# Designing a minibinder against a Lachnospiraceae nitroreductase

The surface this binder covers combines a largely nonpolar helical patch and its neighboring loops with a rim of arginines and lysines. It belongs to a nitroreductase domain-containing protein from unclassified Lachnospiraceae.

Target sequence: MLDAIKNRCSVRKYKPEQIKDEELNTILEAARMAPSGKNDRKAKIYVFQNPEKMEELGNVFRDAALAGHAEGIPAAMASIMKRKTYHFCFHAPTFLLVTYEKDNYNALANTACLLENAMLAATELSIGSCYLNMGRRCAKDEGLQNFLKQFGYTDAEEVTGGLALGYPEGELVRNKKTEGNDIVWIR

Starting binder, 87 residues: MSNVKKFLKKLRDLVKDVFGDDAKYLFDMMDRIENEDDESEQDQMLQKVLEDIIDEIDSSDIAEKKKDKAFEELYMYMHEFMFGDSL

Co-folded model of the target and the binder:
């Protein structure tokens, strides 16, 4: 098994130091090399590294969740999200928000391939990552859509995924499960 | 260790850090959750104990910085439990 695949894990504690531009560019290149359905390459990657804009995005996610516009968020989690200590990306200094063109059958699969490549590249560089779906859960929230318009978001696209990036702080948890995902042999 | 067992261990550690041994009711609830075989009933019990933990932290006399730390950790643990290592 390749070392990056074996070592990749979800990181939820990050150092405050920003990752280097060279490292981020390597990660973004890996993301852009991902396969896409019919090779359509219709993703946009919004790179958040501005702390004020990341705080505003977190407020948008909280407001969407409290309004019932975030799919699959339990009441207890929404209750914690209203607190001042809520940080949607665990204080990671970089967050990638991914959109895809609307009505693309492959949008979620393409986004997953793109972000898996990014996570493996980050792991090779000793950069931690965490796949974050709050943006996708809030994709139809008008507050989120309006917030993103200041960065060139249009009604032709929809949020499909997100990724926290940063240098990990503390001990990494690598409890990879090998059971499940049944394998059926047709020999 | 099951995903629920790992989560409950973190919740027990958090509750002990905040309340010491004074939160017997919460520990008893977590013990019952760990032993519940019905996933739907277990999820309902988890939802309830989480609400109770939040309420007890909110209403406690502990320092505001300790409350802030507890809620930050609780969010991290809940996110790990619900969404795991990946998507």
């Amino acid at each position: 098994m390749l070392d990056a695949i074996k070592n990749r894990c979800s990181v939820r504690k990050y150092k405050p130091e920003q990752i280097k531009d060279e490292e981020l560019n390597t990660i973004l290149e890996a993301a852009r090399m991902a396969p896409s359905g019919k090779n359509d390459r219709k993703a946009k990657i919004y790179v958040f590294q501005n702390p004020e804009k990341m705080e505003e995005l977190g407020n948008v996610f909280r407001d969407a969740a409290l309004a019932g516009h975030a799919e699959g968020i339990p009441a207890a989690m929404a209750s914690i999200m209203k607190r001042k200590t809520y940080h949607f990306c665990f204080h990671a200094p970089t967050f990638l928000l991914v959109t895809y063109e609307k009505d693309n059958y492959n949008a979620l699969a393409n986004t997953a391939c793109l972000l898996e490549n990014a996570m493996l590249a980050a792991t090779e560089l000793s950069i931690g990552s965490c796949y974050l779906n709050m943006g996708r859960r809030c994709a139809k929230d008008e507050g989120l859509q309006n917030f993103l318009k200041q960065f060139g978001y249009t009604d032709a696209e929809e949020v499909t995924g997100g990724l926290a990036l940063g240098y990990p702080e503390g001990e990494l948890v690598r409890n990879k499960k090998t059971e499940g995902n049944d394998i059926v042999w047709i020999r | 260790m099951s995903n629920v067992k790992k989560f409950l261990k973190k919740l027990r550690d958090l509750v002990k850090d905040v309340f010491g041994d004074d939160a017997k009711y919460l520990f008893d609830m977590m013990d019952r959750i760990e032993n519940e075989d019905d996933e739907s009933e277990q999820d309902q019990m988890l939802q309830k104990v989480l609400e109770d933990i939040i309420d007890e932290i909110d209403s406690s006399d502990i320092a505001e910085k300790k409350k802030d730390k507890a809620f930050e950790e609780l969010y991290m643990y809940m996110h790990e439990f619900m969404f795991g290592d990946s998507l």

All structures and binding effects here are inferred by computation, not observed in experiments.

The binder's third and fourth helices cover target A76, M77, I80 and F90, while its tail reaches toward target R8 and S10. Each design is made from, and compared with, the best so far, called the reference. Edits always refer to the binder.

## E72I+L87N

E72, in helix 4, hydrogen bonds to target H91, and L87 ends the tail against target Y131. The design is a predicted improvement and becomes the reference.

I72 now rests on target T85, and N87 on V173. Nonpolar packing at 72 may be worth more than the hydrogen bond, although the shifted tail could also explain the gain.

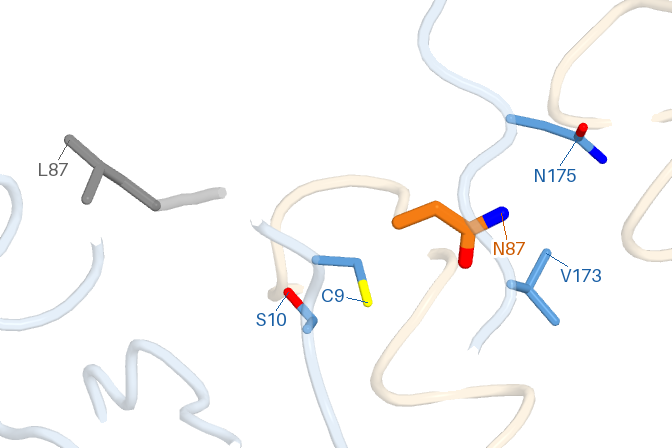
L87N near target S10 and V173, with the old binder laid onto the new pose; close-ups show old side chains gray, new ones orange and target residues blue. Throughout, dashed lines are the polar contacts of just the one model drawn; a bond that most other predictions lack is treated as absent in the text.

## K6Y+L50V

K6, in helix 1, sits near the like charge of target K177, and L50, in helix 3, lies against target A76. Predicted binding stays level, so the reference stands.

Y6 finds no lasting partner, and the shorter V50 only grazes A76. Either neither contact matters much, or reduced repulsion offsets lost packing.

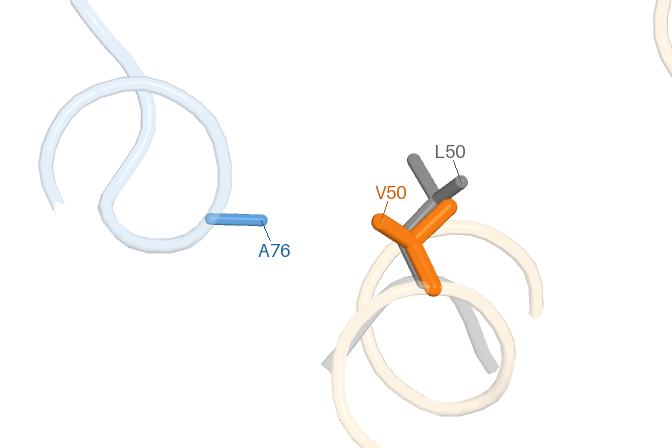
L50V beside target A76.

## E64K+D85N

E64, in helix 4, brushes target K84. D85, in the tail, forms a salt bridge with target R8 and a hydrogen bond with S10. The computed verdict is destabilizing, and the edits are dropped.

K64 has no steady contact, N85 holds S10 only through the backbone, and binder D68 loses its bridge to K84. Both edits make the binder more positive, which probably suits this basic rim poorly.

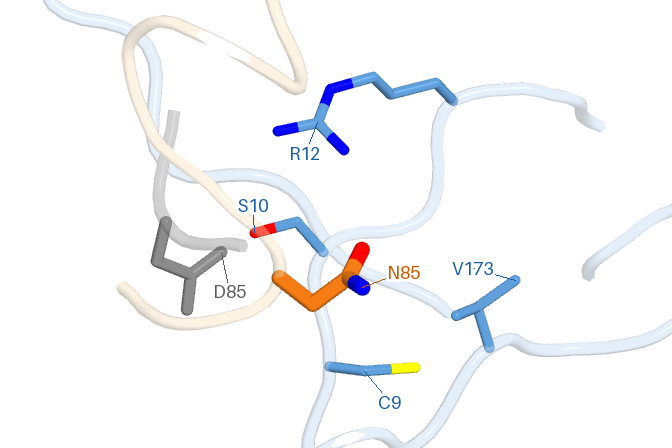
D85N near target S10 and R12, with the old binder laid onto the new pose.

## Y75H+M78T

In helix 4, Y75 nestles among target M77, I80, Y86 and F90, and M78 covers A76, M77 and I80. No net effect on binding is predicted, and the reference is unchanged.

H75 retains Y86 and F90, while T78 retains only M77. Helix 3 picks up target G72 and I73, perhaps compensating for the smaller side chains.

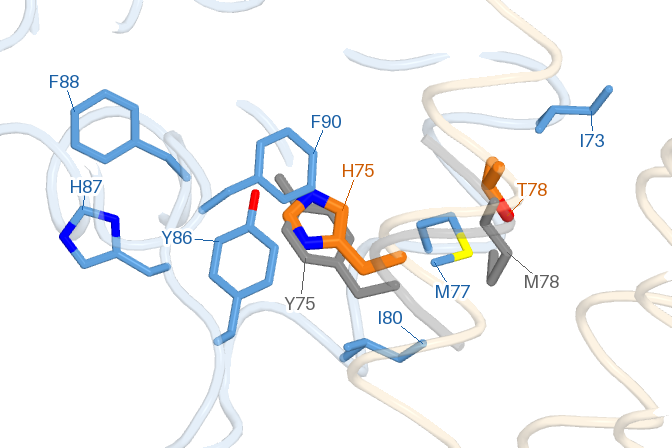
Y75H+M78T among target M77, I80, Y86 and F90.

## Q47W+I72Y

Q47, in helix 3, skims target P74, A75 and A76, while I72 rests on target T85. The prediction is about the same as for the reference, which stays.

W47 lies against P74 and A76, and Y72 keeps T85, but binder L50 leaves A76. The added aromatic bulk seems merely to redistribute the packing.

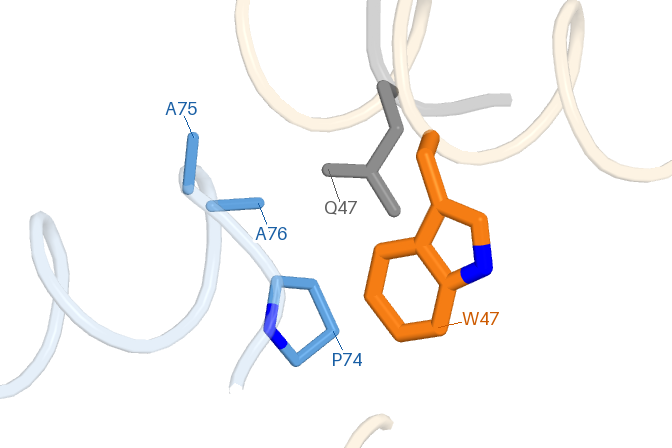
Q47W beside target P74, A75 and A76.

## M76Y+H79W

Both positions lie in helix 4. M76 contacts target R12, K13 and F90, and H79 hydrogen bonds to R12 and touches F90. Predicted binding drops sharply, so neither edit is kept.

Y76 retains only F90, and W79 turns to target M77. Neither now holds R12, which suggests that these large rings cost the binder an important anchor.

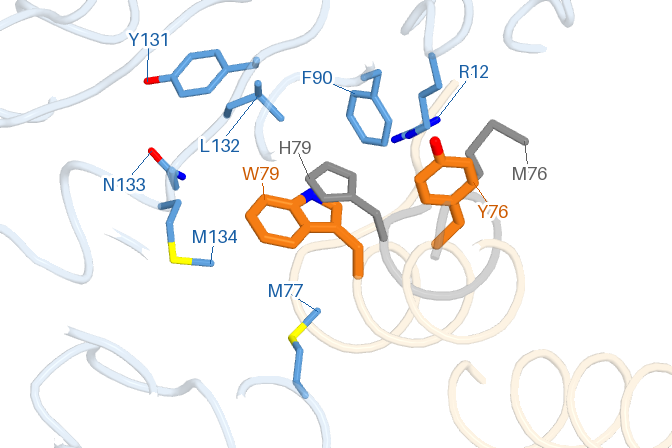
M76Y+H79W near target R12, M77 and F90.

## L74K+Y75L+E80D

Along helix 4, L74 touches target I80, Y75 fills the site between M77 and F90, and E80 lies along R12. The modelled verdict is strongly destabilizing, and the design is discarded.

The binder has no reliable placement, so new contacts cannot be read. A charge beside nonpolar I80 and the loss of the ring at 75 are both plausible causes.

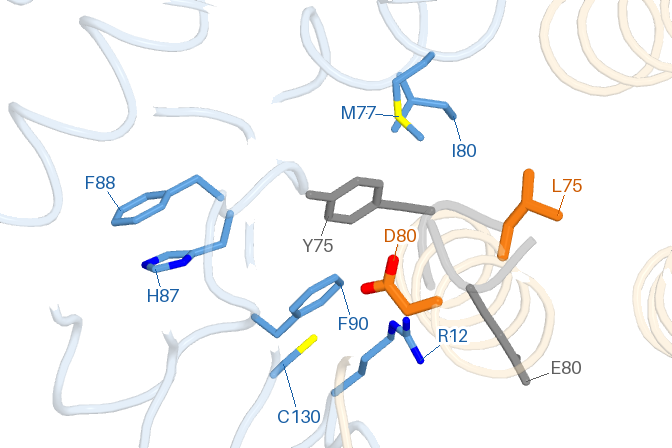
Y75L+E80D laid onto the reference pose, near target R12, M77, I80 and F90.

## D68N+F71I+E80Y

In helix 4, D68 pairs with target K84 and touches T85, F71 lies against R83, and E80 against R12. A large impairment is predicted, and the reference stays.

Again the model cannot settle on a pose. Removing acids and an aromatic face from beside basic residues may be responsible, but no single edit can be blamed.

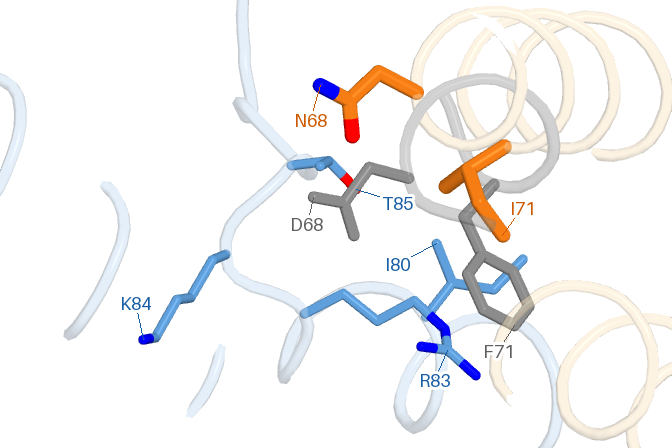
D68N+F71I near target R83, K84 and T85.

## E51S+D68L+Y75W

E51, in helix 3, touches target A76. D68 bridges to target K84, and Y75 occupies the site between M77 and F90. The design is a predicted regression and is set aside.

W75 adds contact with target M81 and a hydrogen bond to the H87 backbone. However, S51 loses its hold and L68 keeps only T85. Losing the acids may outweigh anything the larger ring offers.

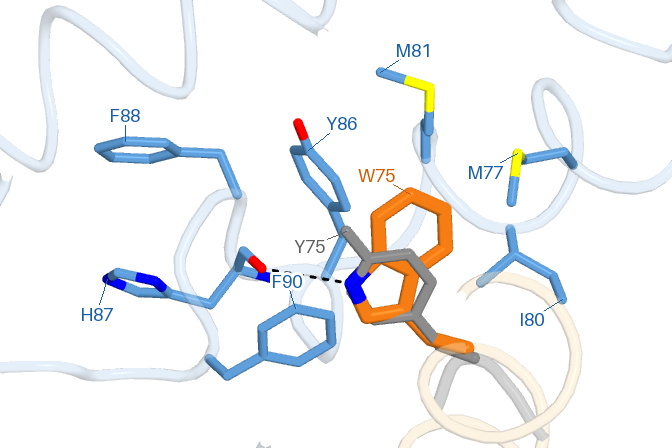
Y75W among target M77, M81, H87 and F90.

## I72M+L74Q

I72 rests on target T85, and L74 on target I80. Predicted binding drops, leaving the reference in place.

M72 moves to target F90, and the bridge from binder D68 to K84 disappears. Q74 still reaches I80, but a polar amide is probably a poorer partner for that hydrocarbon side chain.

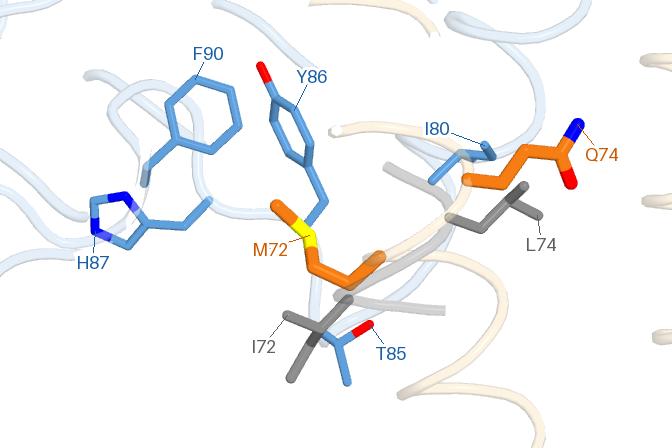
I72M+L74Q near target I80, T85 and F90.

## Q47N+I54L+M76I

Q47 skims target P74 through A76, I54 in helix 3 touches I80, and M76 spans R12, K13 and F90. The computed verdict is neutral, and the edits are not kept.

N47 grazes P74, while L54 and I76 preserve their predecessors' contacts. These conservative swaps apparently leave the interface much as it was.

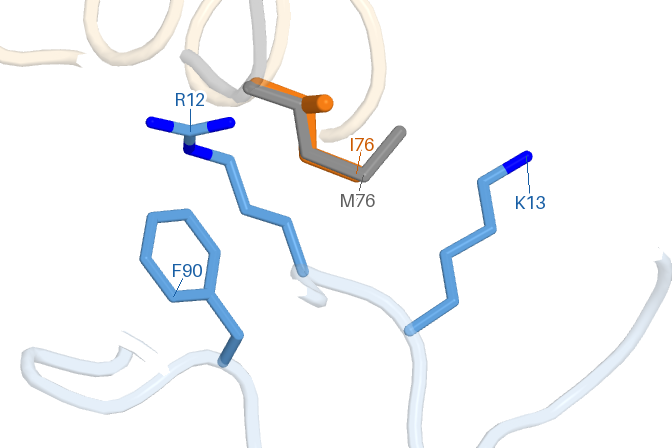
M76I beside target R12, K13 and F90.

## M76W+E80W

M76 and E80 both lie against target R12, with M76 also reaching K13 and F90. Impaired binding is predicted, so the reference stands.

W76 keeps those partners and adds a hydrogen bond to the R12 backbone, whereas W80 hardly reaches R12. Losing the acid beside that arginine is a likely cost.

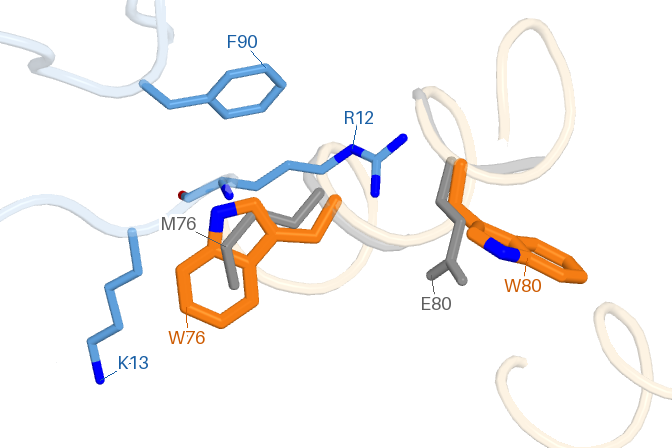
M76W+E80W near target R12, K13 and F90.

## F71Q+I72E+M76L

F71 contacts target R83, I72 contacts T85, and M76 spans R12, K13 and F90. The prediction is a step back from the reference, which is retained.

Q71 still meets R83, but E72 only brushes T85 and H91, and L76 loses F90. Binder L74 and F83 also lose contacts. Thinner nonpolar packing along helix 4 may explain the decline.

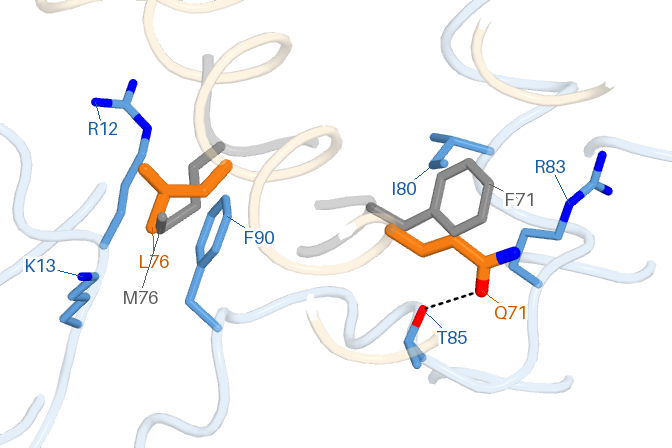
F71Q+M76L near target R12, R83 and F90.

## Y75H+M76R

Y75 sits among target M77, I80, Y86 and F90, next to M76 on target R12, K13 and F90. Predicted binding rises, and this design becomes the reference.

H75 keeps all the tyrosine's partners. R76 preserves the methionine's packing and hydrogen bonds to the R12 backbone, despite the like charge of K13 nearby. Its long chain and polar tip may suit this site, but neither edit is tested alone.

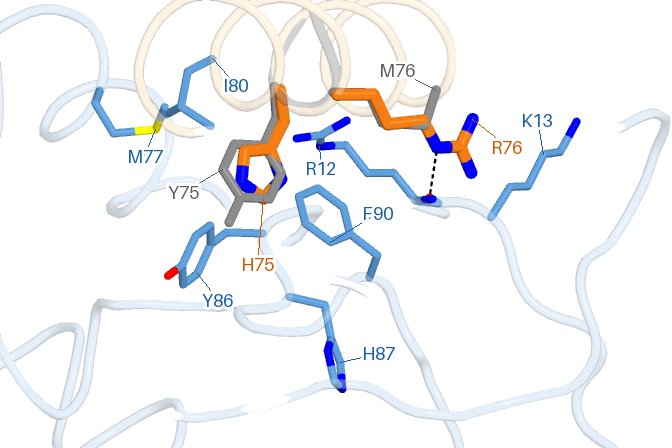
Y75H+M76R near target R12, K13, Y86 and F90.

## Q47N+H79D+M82F

In this reference, Q47 hydrogen bonds to the backbone of target A76. H79 engages target R12 and F90, and M82, late in helix 4, covers P74 and M77. The computed verdict is stabilizing, and the edits enter the reference.

N47 keeps the hydrogen bond, D79 forms a salt bridge with R12 while still touching F90, and F82 lies against P74. The new charge pair is an appealing explanation, though a ring against proline could also contribute.

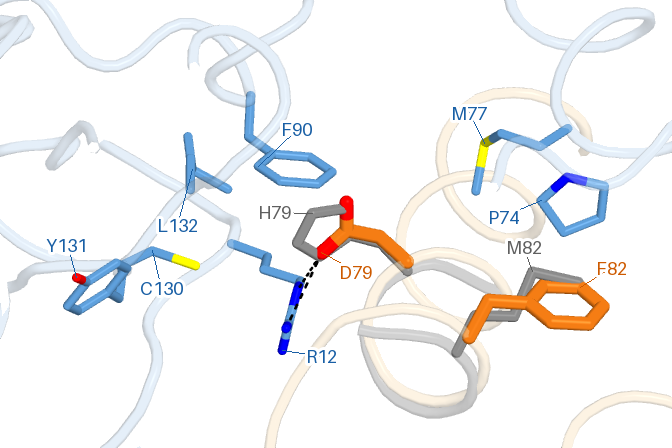
H79D+M82F near target R12, P74 and F90.

## I54L+M78V

I54 touches target I80, and M78 spans A76, M77 and I80. The predicted effect is impairment, and both edits are dropped.

L54 keeps I80, but V78 loses A76, and binder L74 slips off I80. Since I54L appeared earlier in a neutral design, suspicion falls on valine's short reach, although the similarly small T78 was tolerated in another context.

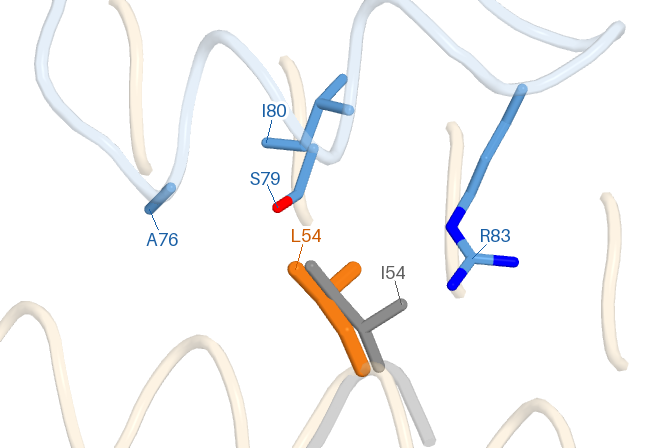
I54L near target A76, I80 and R83.

## D58L+L74M

D58, in helix 3, forms a salt bridge with target R83, and L74 touches I80. The design is predicted to match the reference, which stays.

L58 lies along R83, while M74 makes only glancing contact with I80. Packing against the arginine's hydrocarbon stem may substitute for the charge pair.

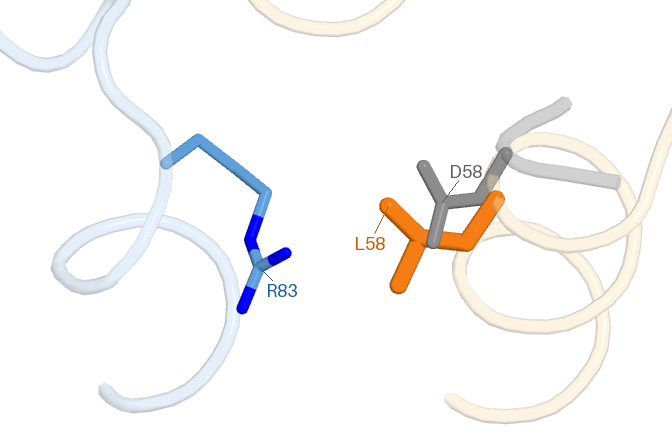
D58L beside target R83.

## L74F+G84K+D85M

L74 touches target I80. In the tail, G84 brushes target R12, and D85 holds R8 and S10. Predicted binding falls steeply, and the design is discarded.

F74 keeps I80, but binder M78 loses it. K84 has no steady partner, and M85 only skims target Y131 and N133. As with E64K+D85N, removing this acid while adding a lysine probably undermines binding at the basic rim.

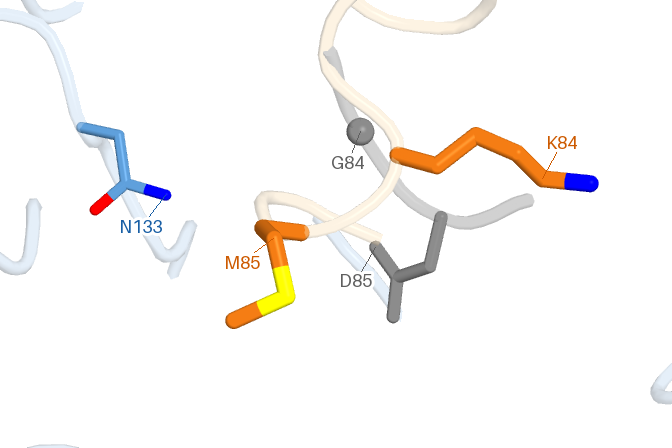
G84K+D85M near target N133, with the old binder laid onto the new pose.

## The final design

The best design carries Q47N+E72I+Y75H+M76R+H79D+M82F+L87N. It is predicted to bind far better than the start, with a confidently modelled interface.

Final sequence: MSNVKKFLKKLRDLVKDVFGDDAKYLFDMMDRIENEDDESEQDQMLNKVLEDIIDEIDSSDIAEKKKDKAFIELHRYMDEFFFGDSN

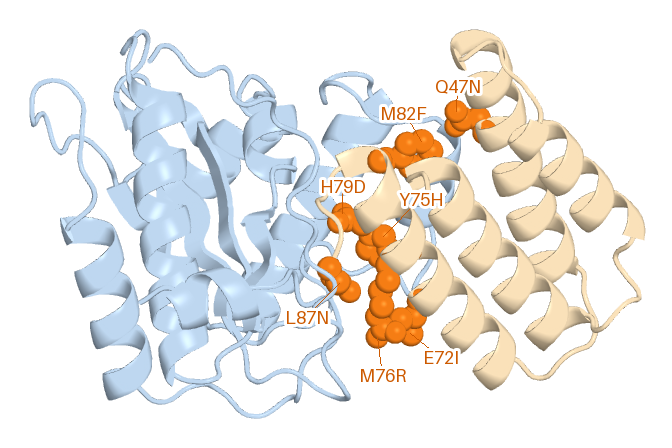
The final complex, with the target pale blue, the binder pale orange and side chains that differ from the start as orange spheres.

## What this target wants

Helix 4 carries most of the interface. The predictions favor nonpolar side chains at binder positions 74 and 78 over target I80, and isoleucine at 72 against T85. Rings suit 71, 75 and 82, facing target R83, the M77 to F90 site and P74, respectively. Helix 3 is more tolerant at 47, 50 and 58.

At the rim, they favor binder D68 against target K84, D79 and E80 beside R12, and D85 against R8. Arginine fits at binder 76, where it reaches the R12 backbone, so positive charge is not excluded everywhere.

The predictions discourage stripping those rim acids, placing polar or charged groups at 74, and crowding target R12 with large aromatics. Because the edits come in groups, these position-by-position preferences remain inferences.